A two-helix minibinder against a HIT family protein

The starting design is a 65-residue minibinder that lays two helices against a loop-rich surface of its target, a HIT family protein.

Target sequence: MECLFCQIVKGKIPSEVIFENKRVLAFLDVNPCSNGHTVVIPKKHYEKLSQIPDKEVKNLFSVVVKLAGKIQKQMKASAFNIGINDGEFAGQVIPHVHVHIIPRYKGDGGGSVHSIVQGRVNKNKLREIAEKIRR

Starting design: GELRRELRRIAEELMRRAARIARNQVESIRARSRRGGNPRADEALVERVRRHYQAMIEDLELLAQ

Predicted complex (target, then binder):
């Protein structure tokens, strides 16, 4: 499991760490979308969300929620977005699960989660789609 | 040394992935534009996508030095 983020966890690549515990590391994104843009990762290598054991997902998200509030307060941001690119077609370049916390500021010109994709949808098939997901 | 060779290999792999992802996103935006998008806004989005992944590639190039 020799990925870029694993090298950061090992201290072989410098980063601006803002939180660390036994299982989780959080550091500033080096190509930030906004001031305070942070990446939160499990220290253990998992490429996809589906590979993370339930307990570790809970630990990871607990840190994300705590840090989002702290970052918003300290940066005096008006809001934040939390997002994950899971898979190449969603833009995942580094093959290690990482959660983005992106502080939002008045006038920053950004959009919402509904602006990520602008594909065709069939609203008439909602019941059928829900049935497929529940299987 | 060995660490430098390892980081160069990792960086080169990630540069290839970033380039592929950027091309796919640009193609997707332009395909939508041909189906009746807003050409000026769509090309502005293409430029932002290209700049984002180029910045990442440049950082990876520095890491590989």
């Amino acid at each position: 499991m020799e990925c870029l983020f694993c090298q950061i966890v090992k201290g072989k690549i410098p980063s601006e760490v803002i939180f660390e515990n036994k299982r989780v590391l959080a550091f500033l994104d080096v190509n930030p979308c906004s001031n305070g843009h942070t990446v939160v990762i499990p220290k253990k290598h998992y490429e996809k969300l589906s590979q993370i054991p339930d307990k570790e997902v809970k630990n990871l998200f607990s840190v994300v929620v705590k840090l989002a509030g702290k970052i918003q307060k300290q940066m005096k941001a008006s809001a934040f977005n939390i997002g994950i690119n899971d898979g190449e077609f969603a833009g995942q370049v580094i093959p290690h699960v990482h959660v983005h916390i992106i502080p939002r500021y008045k006038g920053d010109g950004g959009g919402s989660v509904h602006s990520i994709v602008q594909g065709r949808v069939n609203k008439n098939k909602l019941r059928e789609i829900a049935e497929k997901i529940r299987r | 040394g060995e660490l430098r060779r390892e980081l160069r290999r990792i960086a080169e792999e990630l540069m290839r992935r970033a380039a592929r992802i950027a091309r796919n996103q640009v193609e997707s935006i332009r395909a939508r534009s041909r189906r009746g998008g807003n050409p000026r806004a769509d090309e502005a989005l293409v430029e932002r996508v290209r700049r984002h992944y180029q910045a990442m590639i440049e950082d990876l190039e520095l890491l590989a030095q």

On the binder's first helix, L3, L7 and I10 cover target L4, Q7, K12 and I13. Binder L14, R17, A18 and I21 gather around target V93, while R20 pairs with target E88 and R32 reaches target Q118. The second helix brings Y53 and M56 to target V93, D59 to target N31, and L63 to target I13. Every structure and every effect on binding described here is a computed prediction, not a measurement. Below, target residues are always labelled as such, and all others belong to the binder.

The mutant I21Q/Y53W is predicted to bind far worse than the starting design. Q21 gains a hydrogen bond to the backbone of target E88, but puts a polar amide against target V93, where isoleucine offered hydrocarbon. W53 still touches that valine, while A18 loses it. Either added polarity or added bulk could be responsible.

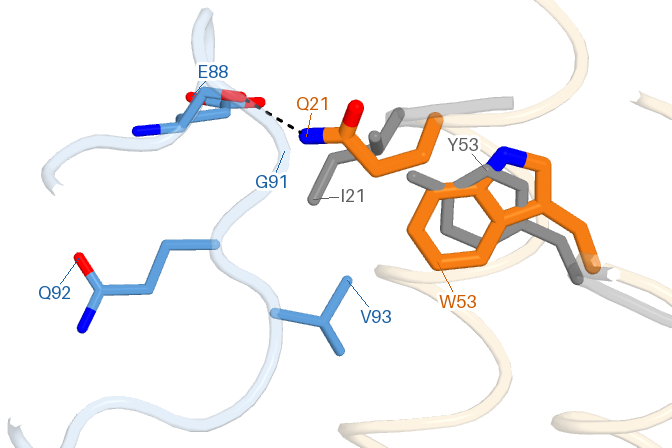
I21Q/Y53W, with old side chains in gray, new ones in orange, and target E88, G91, Q92 and V93 in blue. Here and below, any dashes link polar atoms that lie close in one sampled model; the text goes by what most predictions agree on, which may be fewer bonds.

L7F/Q25W ranks far lower than the starting design. On the first helix, L7 originally lies against target Q7 and I13, and Q25 only grazes target G91. The large rings may be hard to accommodate, but the mutant cannot be placed reliably on the target, so its contacts are unknown.

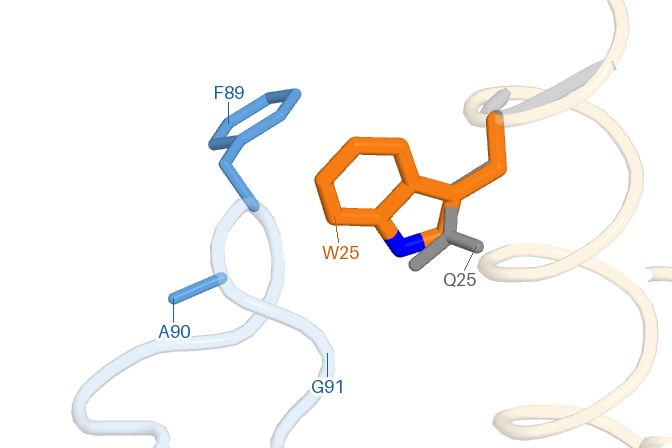
Q25W near target F89, A90 and G91, with the mutant superimposed on the earlier design's pose.

With L14F/R32L/M56Y, predicted affinity falls steeply. Aromatic rings replace the leucine that meets target L4, V93 and I94 and the methionine beside target V93. Leucine at 32 cannot supply arginine's hydrogen bond to target Q118. No dependable binding arrangement emerges to separate these effects, and the starting design stays.

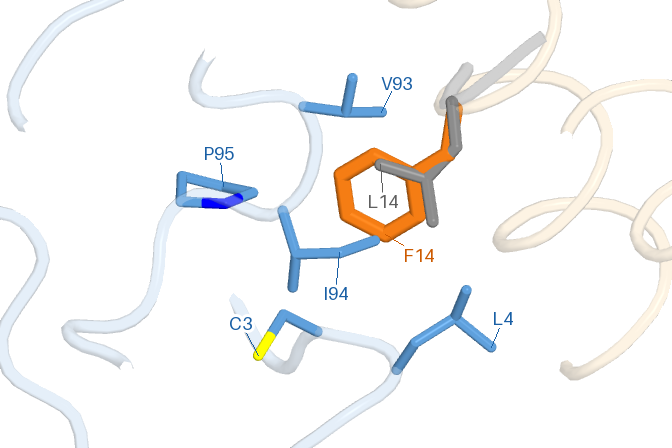
L14F among target C3, L4, V93, I94 and P95.

R20K/D59S/L60F is expected to be a stronger binder than the starting design. On the second helix, L60 hardly reaches target L4, whereas F60 rests against both target L4 and V93. K20 keeps the salt bridge to target E88, and S59 keeps the hydrogen bond to target N31. Better filling of a hydrophobic gap is a plausible explanation, though no substitution is tested alone. All three are carried forward.

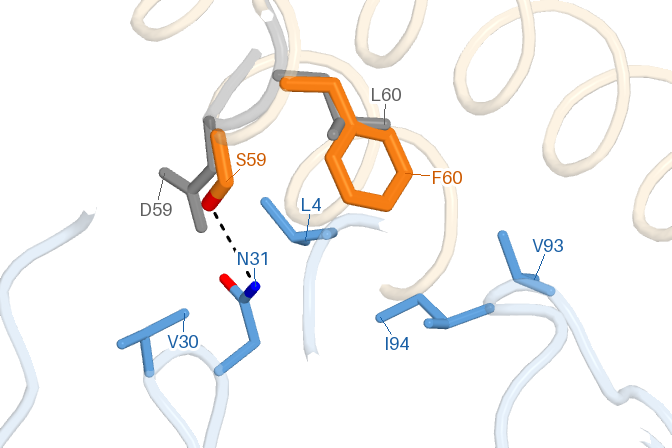
D59S and L60F with target L4, V30, N31, V93 and I94.

Y53L/A55S is predicted to bind worse than the best design so far. S55 adds a hydrogen bond from the second helix to target N31, but the shorter L53 loses tyrosine's contact with target V93. The new polar contact apparently does not repay the loss of cover over the valine.

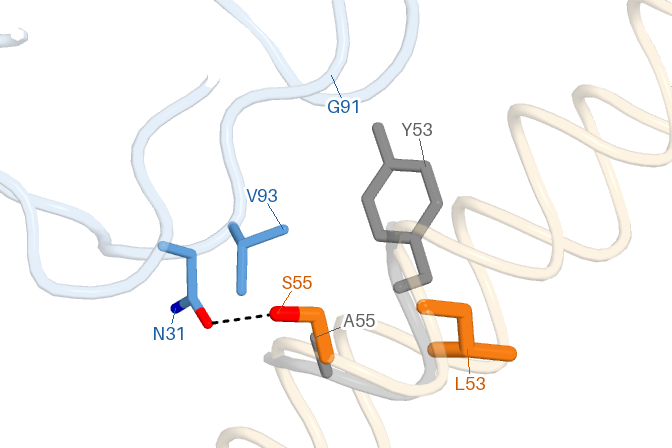
Y53L/A55S with target N31, G91 and V93.

Predicted affinity rises with E6L/K20R. E6, on the first helix, hydrogen-bonds to target Q7 but holds a negative charge close to target E2. Leucine gives up that bond and lies against the target glutamate, which now also forms a salt bridge with binder R9. The restored R20 still pairs with target E88. Relief of charge repulsion probably contributes, and both substitutions are kept.

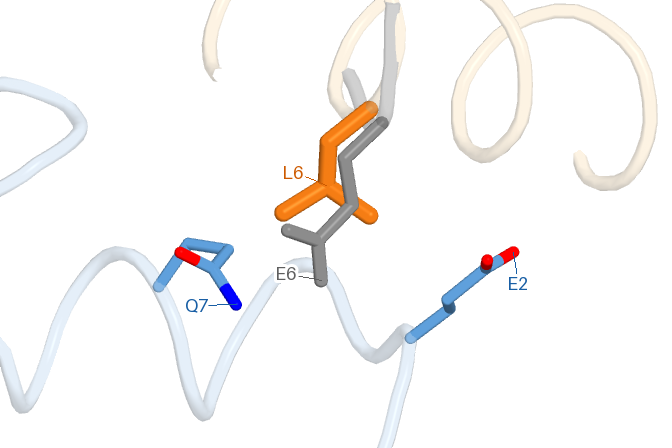
E6L beside target E2 and Q7.

R20K/F60V is expected to be a weaker binder than this new best design. Lysine again preserves the salt bridge to target E88. F60, which by now touches target V93 and I94, gives way to a valine with no lasting target contact. Since K20 has also appeared in an improved mutant, the missing ring is the likelier cause.

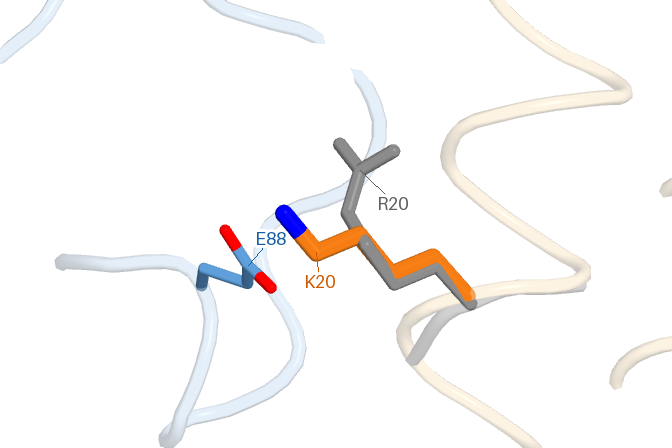
R20K beside target E88.

L7I/A22S/A55G leaves predicted affinity about the same. I7 meets target I13 just as leucine does, and position 22 makes no persistent contact as either residue. The backbone of G55 hydrogen-bonds to target N31, and binder E13 picks up target M1. Glycine's low helix propensity may offset these gains. The substitutions are not kept.

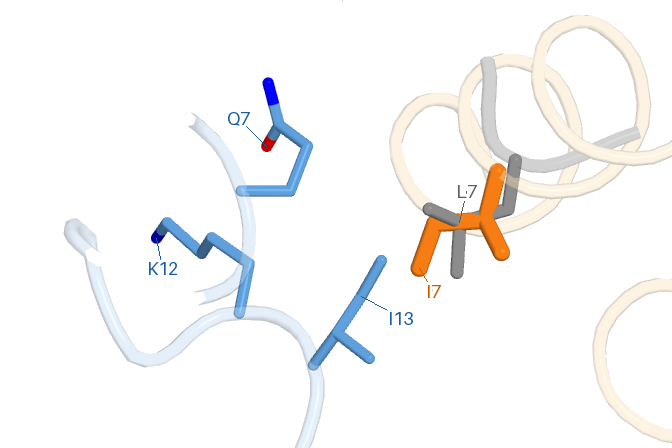
L7I with target Q7, K12 and I13.

R17P/Q25N ranks far lower. In the best design so far, R17 forms a salt bridge with target E88 and a hydrogen bond to the backbone of target V93, while Q25 only skims target G91. Proline can make neither of arginine's bonds and tends to break a helix. That is a likely explanation, although the mutant's placement is too uncertain to confirm it.

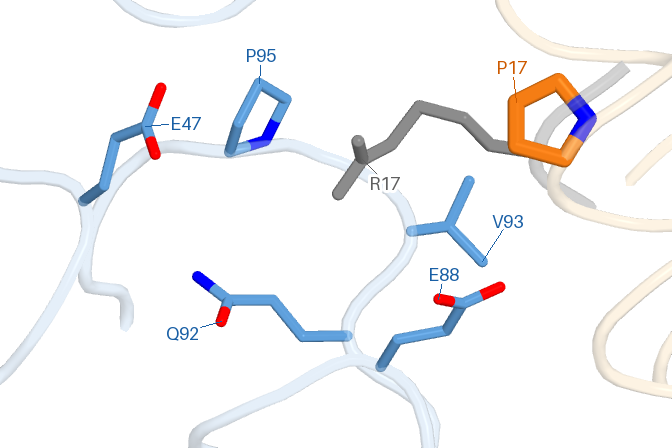
R17P with target E47, E88, Q92, V93 and P95.

I10L/I21L is predicted to bind worse. Both substitutions merely move a side-chain branch on the first helix, yet position 10 trades target E2 and L4 for target C3. L21 retains target E88, G91 and V93, while neighbouring A18 loses the valine. Shape seems to matter here as well as hydrophobicity.

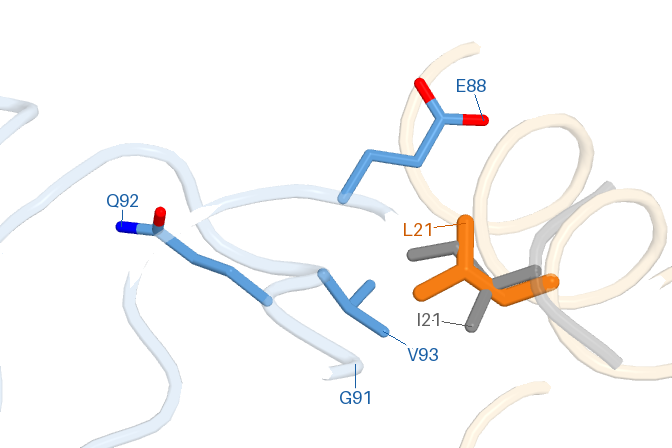
I21L against target E88, G91, Q92 and V93.

With A18E/N24S, predicted affinity falls sharply. Position 24 remains only marginally in touch with target F89. E18 still meets target V93, but brings a larger, charged group to a nonpolar spot. Y53 and M56 both lose that valine, and R32 no longer rests against target Q118, suggesting that glutamate disturbs the fit of both helices.

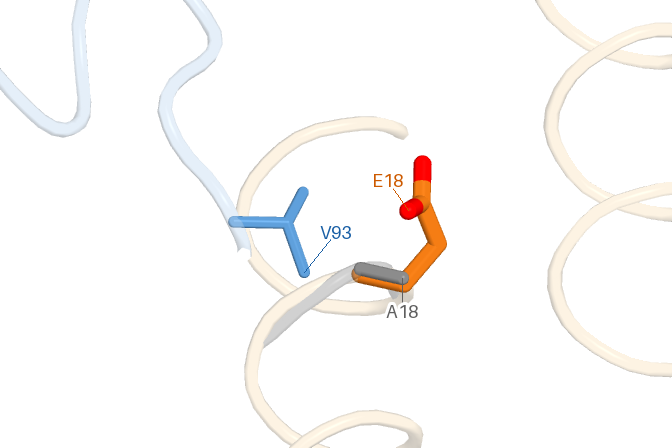
A18E beside target V93.

L3W/R9Y/F60M ranks lower. W3 extends the first helix's contact from target K12 to target Q7 and I13 as well. However, Y9 forfeits the salt bridge to target E2, and M60 touches target L4 instead of target V93 and I94. Extra surface at the edge does not appear to make up for those losses.

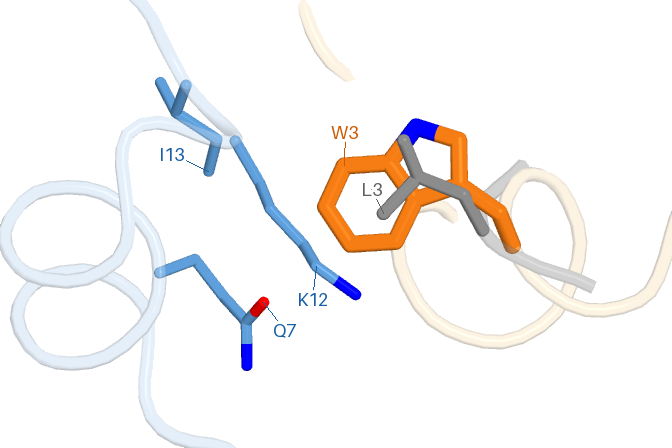
L3W with target Q7, K12 and I13.

L6F/R20I is expected to be a weaker binder. F6 touches target Q7 as well as target E2, but I10, a helical turn away, loses target E2 and L4. I20 scarcely reaches target E88 and has no charge to pair with it. Crowding by the ring and the lost salt bridge are both possible causes.

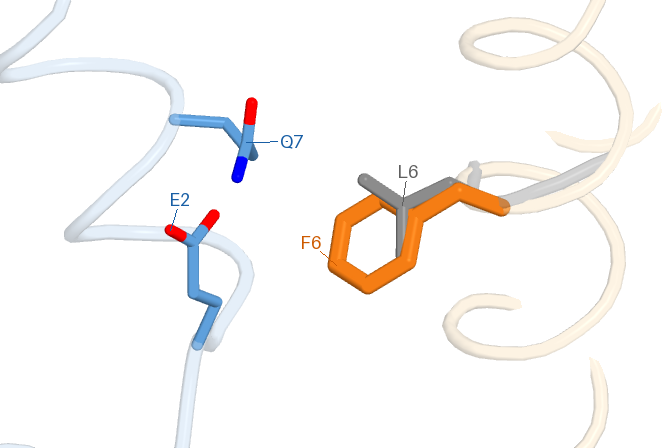
L6F beside target E2 and Q7.

N24E/L63K is predicted to bind far worse. N24 only brushes target F89, whereas L63, near the end of the second helix, covers target I13. Lysine would suit that nonpolar partner poorly, and E24 adds negative charge near the loop bearing target E88. Both ideas are tentative because the modelled complex is unreliable.

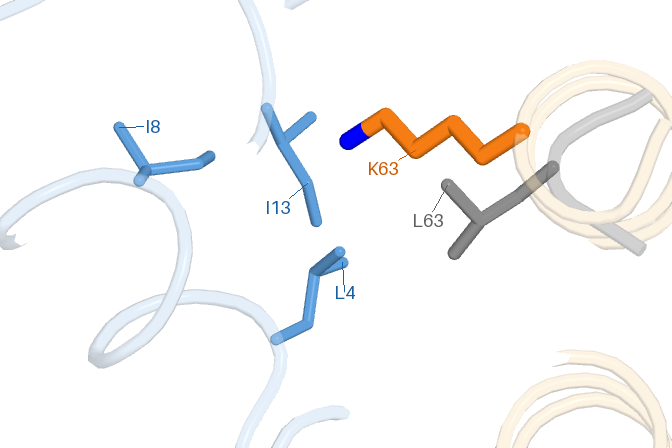
L63K near target L4, I8 and I13, with the mutant superimposed on the earlier design's pose.

E13K/L45H ranks higher than the best design so far. Neither position 13 on the first helix nor 45 on the second holds a steady target contact, before or after. Elsewhere, R17 settles against target V93 and R32 loses its hydrogen bond to target Q118. The contacts do not explain the gain, though a more positive binder may suit the site's acidic residues. Both substitutions are carried forward.

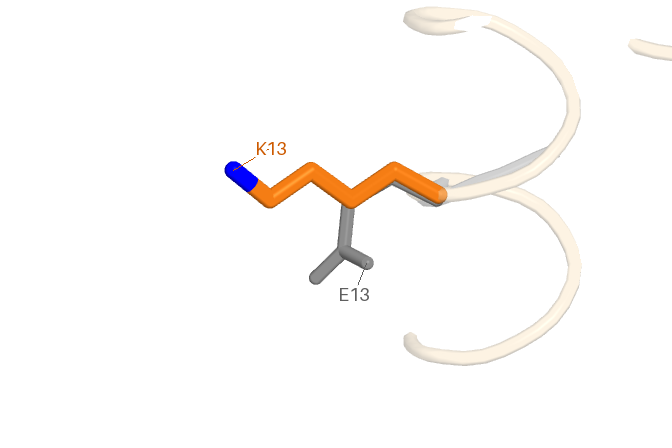
E13K, with no target residue near enough to be drawn.

L14Y/R35Y is expected to be a much weaker binder than that design. Y14 keeps target L4 and I94 and adds target P95, while Y35 loses arginine's faint contact with target R120. R32 even regains its hydrogen bond to target Q118. These contacts give no clear reason for the drop, but tyrosine may be too bulky or polar for the space that L14 occupies.

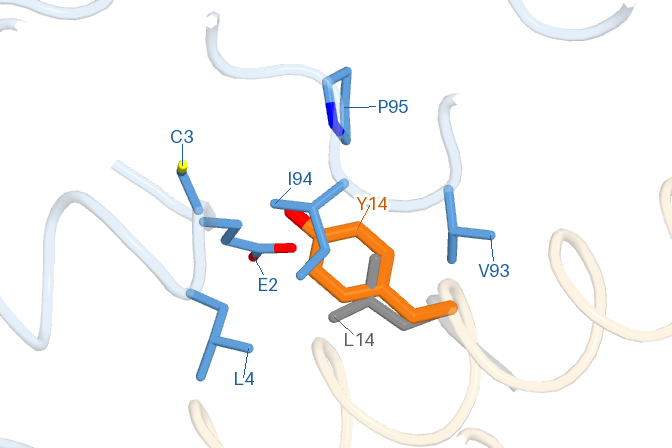
L14Y among target E2, C3, L4, V93, I94 and P95.

Predicted affinity falls a long way with L6N/I21H/M56Q. N6 nearly loses target E2. H21 keeps isoleucine's partners and adds a hydrogen bond to the backbone of target Q92, and Q56 still touches target V93. Yet A18 and Y53 lose that valine, and R17 loses its salt bridge to target E88. Polar replacements for these hydrophobic residues seem to loosen the surrounding interface.

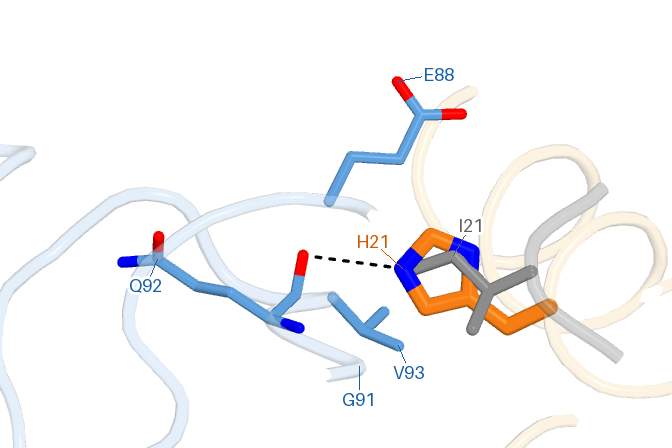
I21H against target E88, G91, Q92 and V93.

R17W/M56E is predicted to bind worse. W17 lies against target E88 and V93 and keeps a hydrogen bond to the backbone of target Q92, but lacks arginine's salt bridge and its bond to the backbone of target V93. E56 hardly reaches the valine that methionine covered. N24 gains a hydrogen bond to target E88 as I21 loses contact with it. Either substitution could account for the decline.

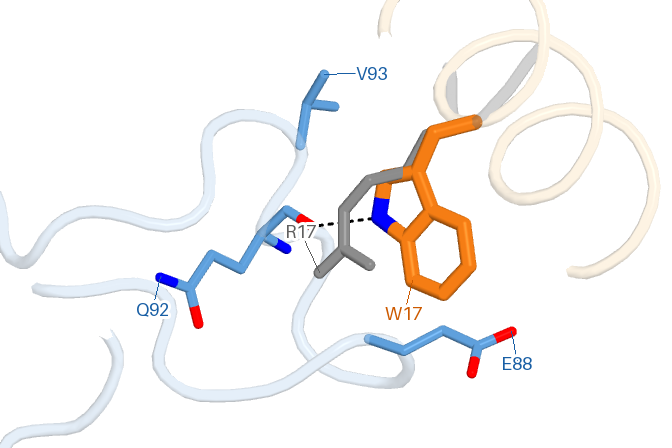
R17W with target E88, Q92 and V93.

The best design overall carries E6L/E13K/L45H/D59S/L60F, with position 20 back at its original arginine. It is predicted to bind far better than the starting design, and its interface is modelled with confidence.

Final design: GELRRLLRRIAEKLMRRAARIARNQVESIRARSRRGGNPRADEAHVERVRRHYQAMIESFELLAQ

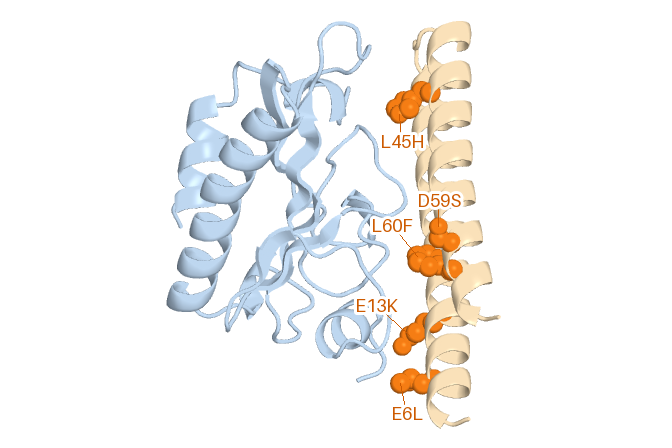
The final complex, with the target in pale blue, the binder in pale orange, and side chains that differ from the start as orange spheres.

The predictions favor a close-fitting, largely nonpolar enclosure around target V93 and nearby target L4 and I94. The first helix supplies aliphatic I10, L14 and I21 and the small A18. The second supplies M56 and the aromatic Y53 and F60, whose reach smaller branched side chains do not match. At the edge, aliphatic residues at 7 and 63 cover target I13.

Around this centre, they favor charges that complement the target: arginine at 17 for target E88 and the adjacent loop backbone, arginine or lysine at 20 for the same glutamate, and R9 with an uncharged L6 beside target E2. Serine at 59 is enough to hydrogen-bond to target N31.

Because the substitutions come in groups, these assignments remain inferences. Taken together, the predictions argue against polar or charged replacements at 18, 21, 56 and 63, aromatic rings at 14, proline within the first helix, and giving up central packing or a salt bridge for an extra peripheral contact.